The starting design is an antibody Fv modelled against TxnU1, a protein from Streptomyces. Its VH and VL chains sit together over a patch of target strands and the loops beside them. The structures and outcomes here are computed rather than measured, with each effect judged by comparing predicted interfaces.

Target sequence: MPPAAAKESPPRGLPSPVGTWTARVRRPGGDSAGSFCFTAYGHALLTVGGVGAGRWSSLGPGDFLFRITEPLLDDRGACVGWVDIEQLASQRGGSFTSRGTSRVYDADGRLTRAVPVEIHATRVGS

Starting design: VH: QVQLQESGPGLVKPSQTLSLTCSFSGFSISSRFQIVGWIRQPSGKGLEWLAHIKYDDDKYYNPSLKSRLTISKDTSKNQVSLKITSVTAADTAVYFCAHQNLVSPDYNYWGQGTLVTVSS VL: DIQMTQSTSSLSASVGDRVTITCRASQSIYKNLNWYQQKPGKAVKLLIYFASNLVSGVPSRFSGSGSGTDYTLTISSLQQEDFATYFCQQDFLLPYTFGQGTKLEIK

Backbone model:
């Protein structure tokens, strides 16, 4: 399958979220480590602190939105629910800060919890 | 079927360390999304959350008591323990342990509670 | 810390009455609000989570509502077994905090 066209390059000197990021993820229950990857083709991937996939899009210079669905698997690998992650992010140089809401659903699709999440991320290899 | 039972000393002298154990069945604290926490209730008063420990060994404490609290788990014994140092009369309460699940809040089970009295 | 206030500490009612118990948070908690029932000599029981979700096995006469800072528990037709103390609790921010309780007594 041919790749979708890469997203429009940002103007010269403006940041792009494309790449890999390590993050501190702040939730009401405490902080945790995370890792995210954004592709030039609009994919948003959660790779540490959970496993999930979704999309990102530019909202203007330095600003982007990302949405990720993280399946919640028990120890047997059965899906017992999922989290819908939605984040509005502002990038500055090799870091971004984002805020949004994570919505937790059980396996029957009932919304069981909605929590604010703040992410502070640093680009890997910057 | 989830069951929890608290055990403790009943009576503790001021300045000593209070040790509590929660013994449970029907789940493993190391299985994903499981939480065990401690809540106390002084006589005729409200409930106060003290601490909880997650399946991944992350620990969280009430800041008002944080320097005095230690929570730990022993997965092989199906036990979670709480220690409270330097106790005073203000620590006299019924102590509960409770099980929670991060994904399915329906799974919320409490023990019957154990009374601890701090008295000289 | 988020303070949870149940302004009524005791409420008298008769079997068959509609009873409403209120709970106010010191800041918005975005429906991250639980209701518990406590009876002497029995384990504390969760009734409602996320403001309005009824726990499986809890009678349908119990319901919860609210948003922002103001939340209510309603018992539509009070039964003999419902005389107990009811606590609200927020699980939005640590430390998790409880209201002081509302004791529901026979009139």
């Amino acid at each position: 399958m041919p790749p979708a066209a890469a997203k429009e390059s940002p103007p010269r000197g403006l940041p792009s979220p494309v790449g890999t990021w390590t993050a501190r993820v702040r939730r009401p229950g405490g902080d945790s480590a995370g890792s995210f990857c954004f592709t030039a083709y609009g994919h948003a991937l959660l790779t540490v602190g959970g496993v999930g996939a979704g999309r990102w899009s530019s909202l203007g210079p330095g600003d982007f939105l990302f949405r990720i669905t993280e399946p919640l698997l028990d120890d047997r690998g059965a899906c017992v629910g999922w989290v819908d992650i939605e984040q509005l992010a502002s990038q500055r140089g090799g870091s971004f800060t984002s805020r949004g809401t994570s919505r937790v659903y059980d396996a029957d699709g009932r919304l069981t919890r909605a929590v604010p999440v703040e992410i502070h991320a640093t680009r890997v290899g910057s | 079927q989830v069951q929890l039972q608290e055990s403790g000393p009943g009576l503790v002298k001021p300045s000593q360390t209070l040790s509590l154990t929660c013994s449970f069945s029907g789940f493993s604290i190391s299985s994903r999304f499981q939480i065990v926490g401690w809540i106390r209730q002084p006589s005729g008063k409200g409930l106060e959350w003290l601490a909880h420990i997650k399946y991944d060994d992350d620990k969280y404490y009430n800041p008002s008591l944080k320097s005095r609290l230690t929570i730990s788990k022993d997965t092989s014994k199906n036990q979670v323990s709480l220690k409270i140092t330097s106790v005073t009369a203000a620590d006299t309460a019924v102590y509960f342990c409770a099980h929670q699940n991060l994904v399915s809040p329906d799974y919320n089970y409490w023990g019957q509670g154990t009374l601890v009295t701090v008295s000289s | 810390d988020i303070q949870m206030t149940q302004s009524t500490s005791s409420l008298s009612a008769s079997v068959g009455d509609r009873v409403t118990i209120t709970c106010r948070a010191s800041q918005s908690i975005y429906k991250n609000l639980n209701w518990y029932q406590q009876k002497p000599g029995k384990a504390v029981k969760l009734l409602i989570y996320f403001a309005s979700n009824l726990v499986s096995g809890v009678p349908s006469r119990f319901s919860g509502s609210g948003s922002g800072t103001d939340y209510t528990l309603t018992i539509s037709s009070l039964q003999q077994e419902d005389f107990a103390t009811y606590f609200c609790q927020q699980d939005f921010l640590l430390p998790y905090t409880f209201g002081q309780g509302t004791k529901l007594e026979i009139k």

Numbering runs sequentially along each chain. On one side of the site, VH F33 and V103 rest on target L72 and V80, while VH S31 and R32 make hydrogen bonds to the target stretch from L73 to D75. VH P105 and VL Y49 both meet target T112. VL F50 lies along target L111 to A114, flanked by VL N53 and N32, which hydrogen-bond to the target backbone. In CDR-L3, VL D91 forms a salt bridge with target R113, and VL F92, L93 and L94 touch target P116, P28 and G29, respectively.

Each step is compared with the parent sequence, meaning the best design so far.

Step 1 is VH F33L, and predicted binding is weaker. In the parent sequence, this CDR-H1 phenylalanine lies against target L72, L73 and V80. The leucine variant cannot be placed with confidence, so its contacts are unknown. Leucine is also hydrophobic, but it may cover this patch less well than a broad ring. The edit is dropped.

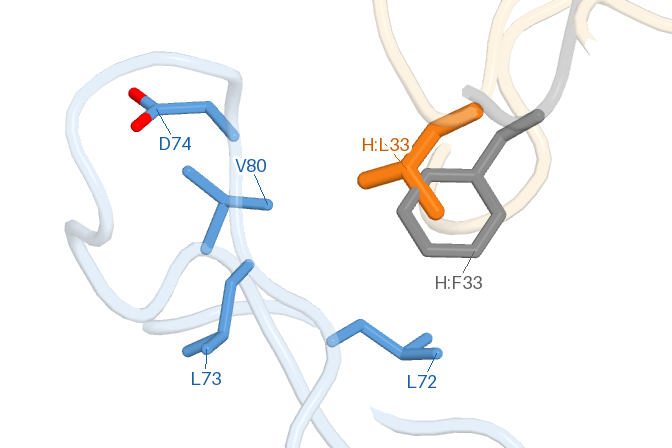
VH F33L is shown beside target L72, L73, D74 and V80, with the old side chain in gray, the new one in orange and the target residues in blue. The close-ups each come from a single predicted structure, whose polar contacts are dashed; some don't hold up in repeat predictions, and the text doesn't count them.

With VL F50M in step 2, the modelled interaction gets weaker. The CDR-L2 ring spans target L111, T112, R113 and A114, whereas methionine keeps only the contact with R113. A flat, rigid side chain probably follows this extended stretch better than a narrow, flexible one, and phenylalanine stays.

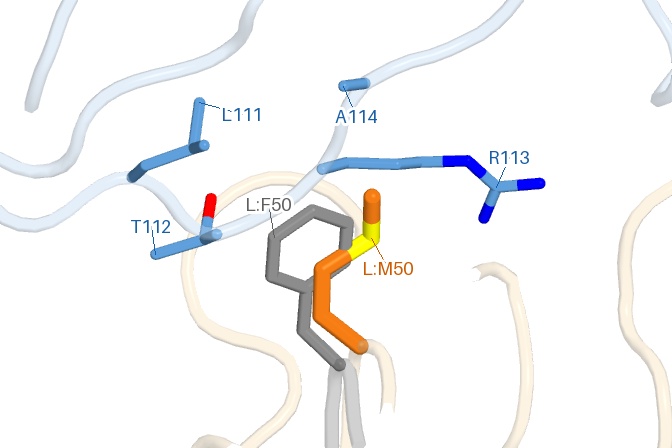
VL F50M is shown with target L111, T112, R113 and A114.

Step 3, VH R32K, is predicted to be tolerated, leaving binding about the same. This CDR-H1 arginine hydrogen-bonds to the backbone of target L73 and uses its own backbone to bond to target D75. Lysine preserves both interactions and also leans on target D74 and D75. Either long, positive side chain seems to serve, so the parent sequence is kept.

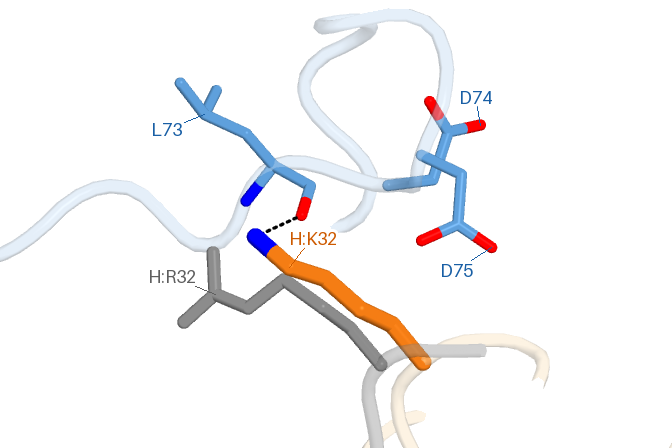
VH R32K is shown with target L73, D74 and D75.

In step 4, VH S31M leaves predicted binding essentially unchanged. Serine, also in CDR-H1, hydrogen-bonds to target D75, while methionine merely brushes it. The lost bond apparently contributes little, as is common where water can replace a polar partner. The edit is not carried forward.

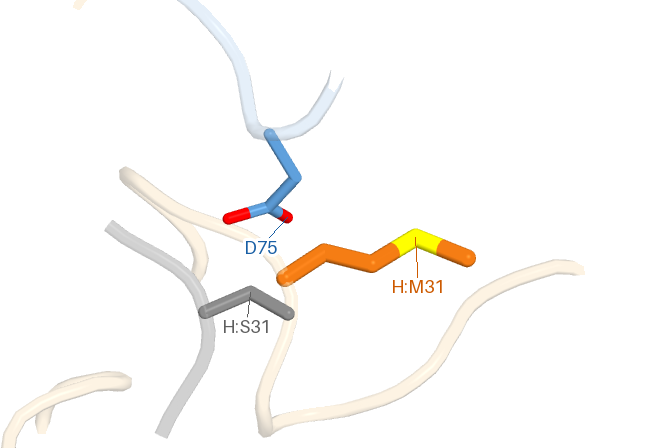
VH S31M is shown with target D75.

VL L93I, in step 5, is predicted to be tolerated without a gain. Leucine rests on target P28, and isoleucine, which branches closer to the backbone, only grazes it. Neighbouring VL L94 picks up contact with that proline, which may compensate. Leucine is retained.

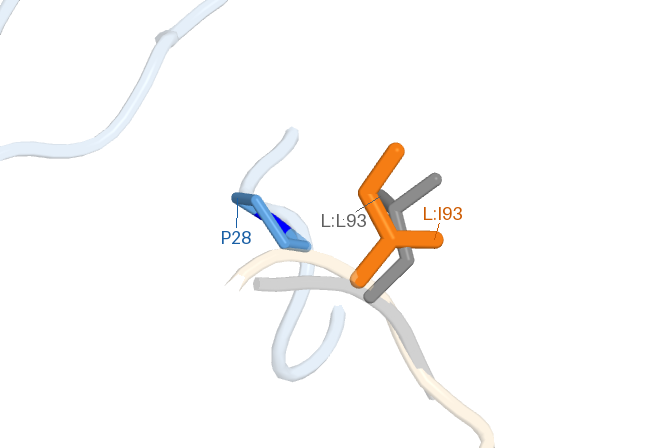
VL L93I is shown with target P28.

Step 6 makes the edit VH V103F, which is predicted to be severely damaging. The CDR-H3 valine fits against target L72 and V80, the same residues that VH F33 reaches. No reliable placement emerges for the variant. Crowding of this shared patch by a much larger side chain is a plausible cause, though only an inference, and valine stays.

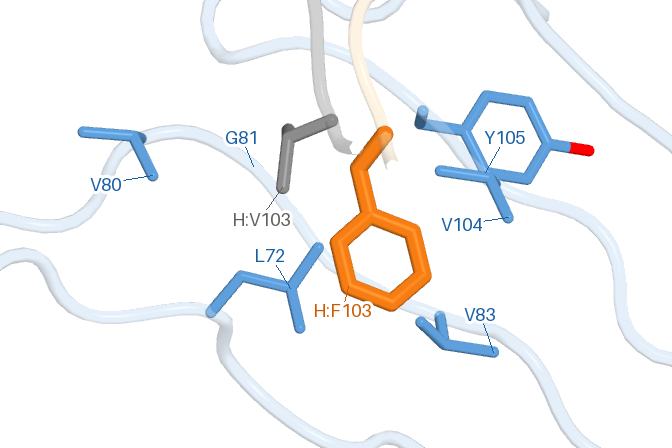
VH V103F is shown with target L72, V80, G81, V83, V104 and Y105.

Step 7 makes the edit VL Y30W, and predicted binding is much stronger. Tyrosine at this CDR-L1 position hardly reaches target A114. Tryptophan lies across target T101, A114, V115 and P116, suggesting that its larger fused ring covers a mostly nonpolar strand surface that tyrosine leaves open. Nearby, VL F92 gains a backbone hydrogen bond to target R113 and a contact with target V115. This variant becomes the parent sequence.

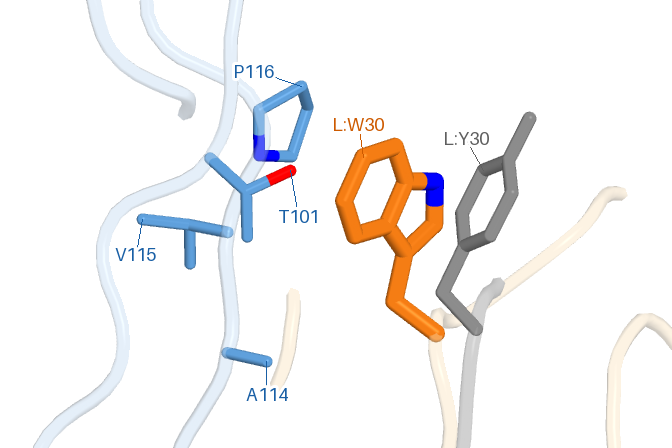
VL Y30W is shown with target T101, A114, V115 and P116.

The step 8 variant, VH Y107K/VL N32T, is predicted to bind more tightly. VH 107, in CDR-H3, has no consistent contact with the target as either tyrosine or lysine. At VL 32, in CDR-L1, the hydrogen bond from asparagine to the backbone of target A114 gives way to faint threonine contacts with R113 and A114. VL W30 also loses target T101, and VL F92 loses target V115. These contacts do not explain the gain, and neither edit can be credited alone. Both enter the parent sequence.

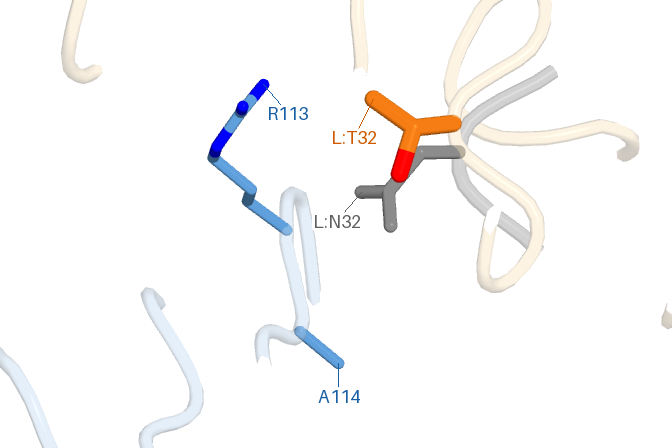
VL N32T is shown with target R113 and A114.

With VL F92H in step 9, the modelled interaction gets much weaker. Phenylalanine touches target P28 and P116 and hydrogen-bonds through its backbone to target R113. Histidine keeps only the P116 contact, and VL W30 loses its hold on target V115 and P116. A regained salt bridge from VL D91 to target R113 and a contact from VH F33 to target L73 do not make up the difference. The smaller, more polar ring seems less able to bridge the prolines and support the neighbouring packing. The edit is dropped.

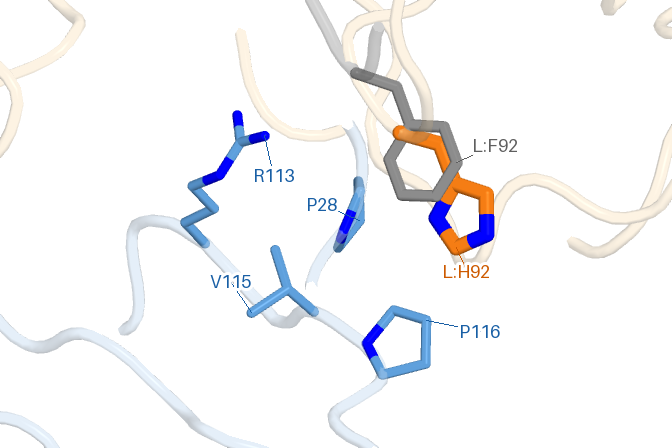
VL F92H is shown with target P28, R113, V115 and P116.

Step 10 combines VL W30V/L93I, and the variant is predicted to bind more weakly. Valine reaches target A114 but not V115 or P116, which tryptophan covers. Isoleucine only skims target P28 and P116, and VL F92 loses P28. Contacts appear from VH R32, F33 and Y60 to target D75, L73 and G29, respectively, without offsetting the loss. Since VL L93I is tolerated in step 5, the missing tryptophan is the likelier cause, although this pair does not isolate it. Neither edit is kept.

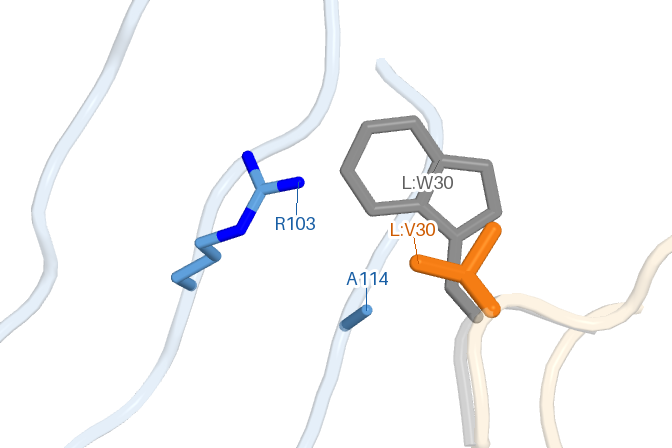
VL W30V is shown with target R103 and A114, with the old binder laid onto the new pose.

In step 11, VL W30Y makes predicted binding much weaker. Tyrosine holds only target P116 out of the stretch from A114 to P116, and VH V103 loses a backbone hydrogen bond to target T112. Read alongside step 7, this suggests that the position needs the breadth of tryptophan, with or without the step 8 edits. Tryptophan stays.

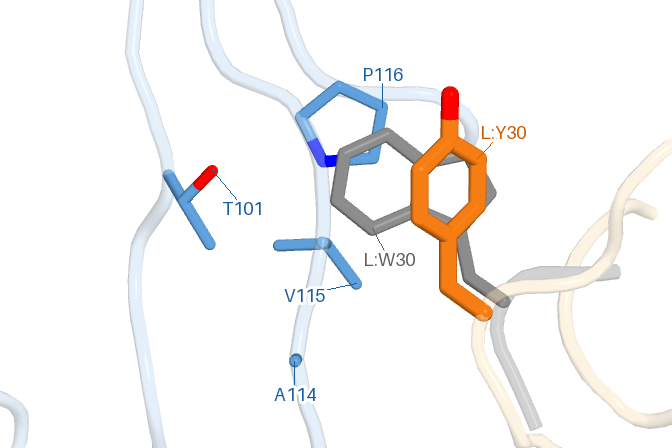
VL W30Y is shown with target T101, A114, V115 and P116.

Step 12, VH S31G, leaves the modelled interaction about as strong as before. In the current parent sequence, serine makes only glancing contact with target D75, and glycine does the same. Together with the methionine result, this implies that the side chain matters little here. Serine is retained.

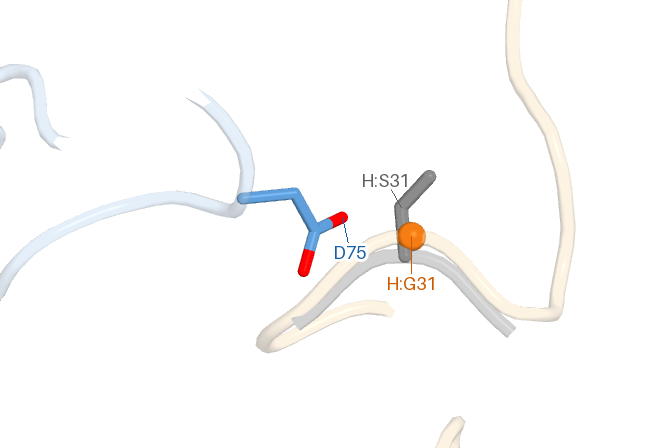
VH S31G is shown with target D75.

VL L93T, in step 13, is predicted to be tolerated, with no clear change. Threonine keeps leucine's contact with target P28 and adds a hydrogen bond to that residue's backbone. Elsewhere, VH F33 gains target L73, while VH V103 loses its backbone bond to target T112. The gains and the loss may cancel, and the parent sequence stands.

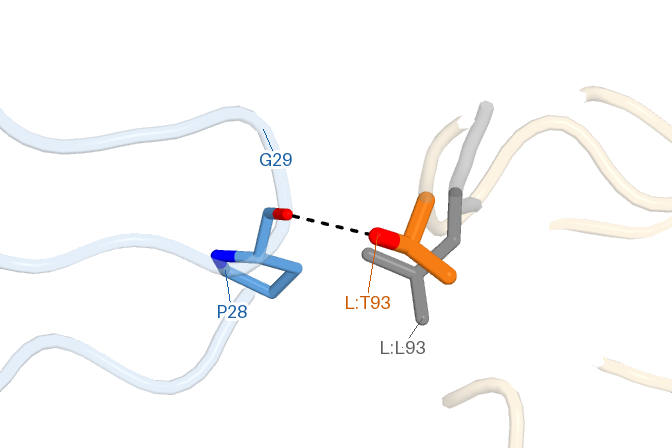
VL L93T is shown with target P28 and G29.

Step 14, VL L93D, is predicted to be advantageous. Like leucine, aspartate rests on target P28, but it also hydrogen-bonds to the backbone of target G29. A carboxylate is a good acceptor for a backbone NH, which may suit this loop better than leucine, isoleucine or threonine. VH F33 again gains target L73, but that contact also appears in variants that do not improve. The edit is kept.

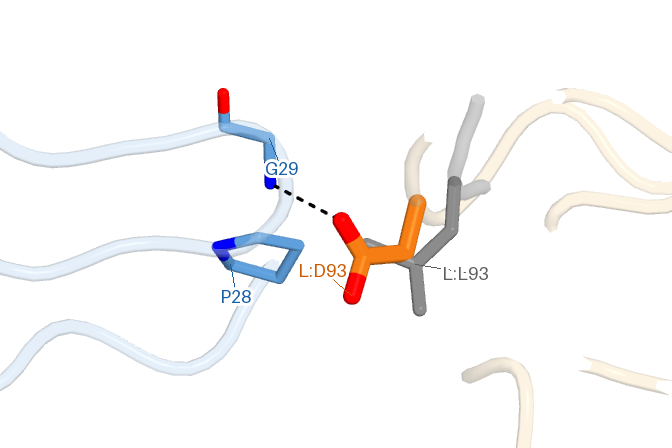
VL L93D is shown with target P28 and G29.

The best design overall carries VH Y107K and VL Y30W/N32T/L93D. It is predicted to bind much more tightly than the starting design, and its interface is modelled with confidence.

Final design: VH: QVQLQESGPGLVKPSQTLSLTCSFSGFSISSRFQIVGWIRQPSGKGLEWLAHIKYDDDKYYNPSLKSRLTISKDTSKNQVSLKITSVTAADTAVYFCAHQNLVSPDKNYWGQGTLVTVSS VL: DIQMTQSTSSLSASVGDRVTITCRASQSIWKTLNWYQQKPGKAVKLLIYFASNLVSGVPSRFSGSGSGTDYTLTISSLQQEDFATYFCQQDFDLPYTFGQGTKLEIK

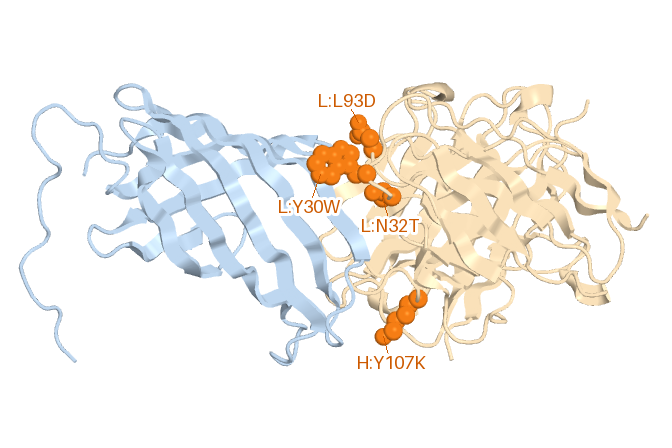
The whole final complex is shown with the target in pale blue, the binder in pale orange and the side chains that differ from the start as orange spheres.

Against TxnU1, the predictions favor broad aromatic side chains along the target stretch from L111 to P116. These are tryptophan at VL 30 over target A114 to P116, phenylalanine at VL 50 along target L111 to A114, and phenylalanine at VL 92 between target P28 and P116. On the hydrophobic patch at target L72 and V80, they favor phenylalanine at VH 33 beside a compact valine at VH 103.

The favored polar contacts are largely with the target backbone: aspartate at VL 93 reaches G29, and arginine or lysine at VH 32 reaches L73. VL N53 bonds to target L111 in the same way, although no step tests it. VH K107 and VL T32 are supported only as a pair, and VH 31 accepts both small and long side chains. The predictions argue against smaller side chains at VL 30, leucine at VH 33, methionine at VL 50, histidine at VL 92 and a bulky ring at VH 103.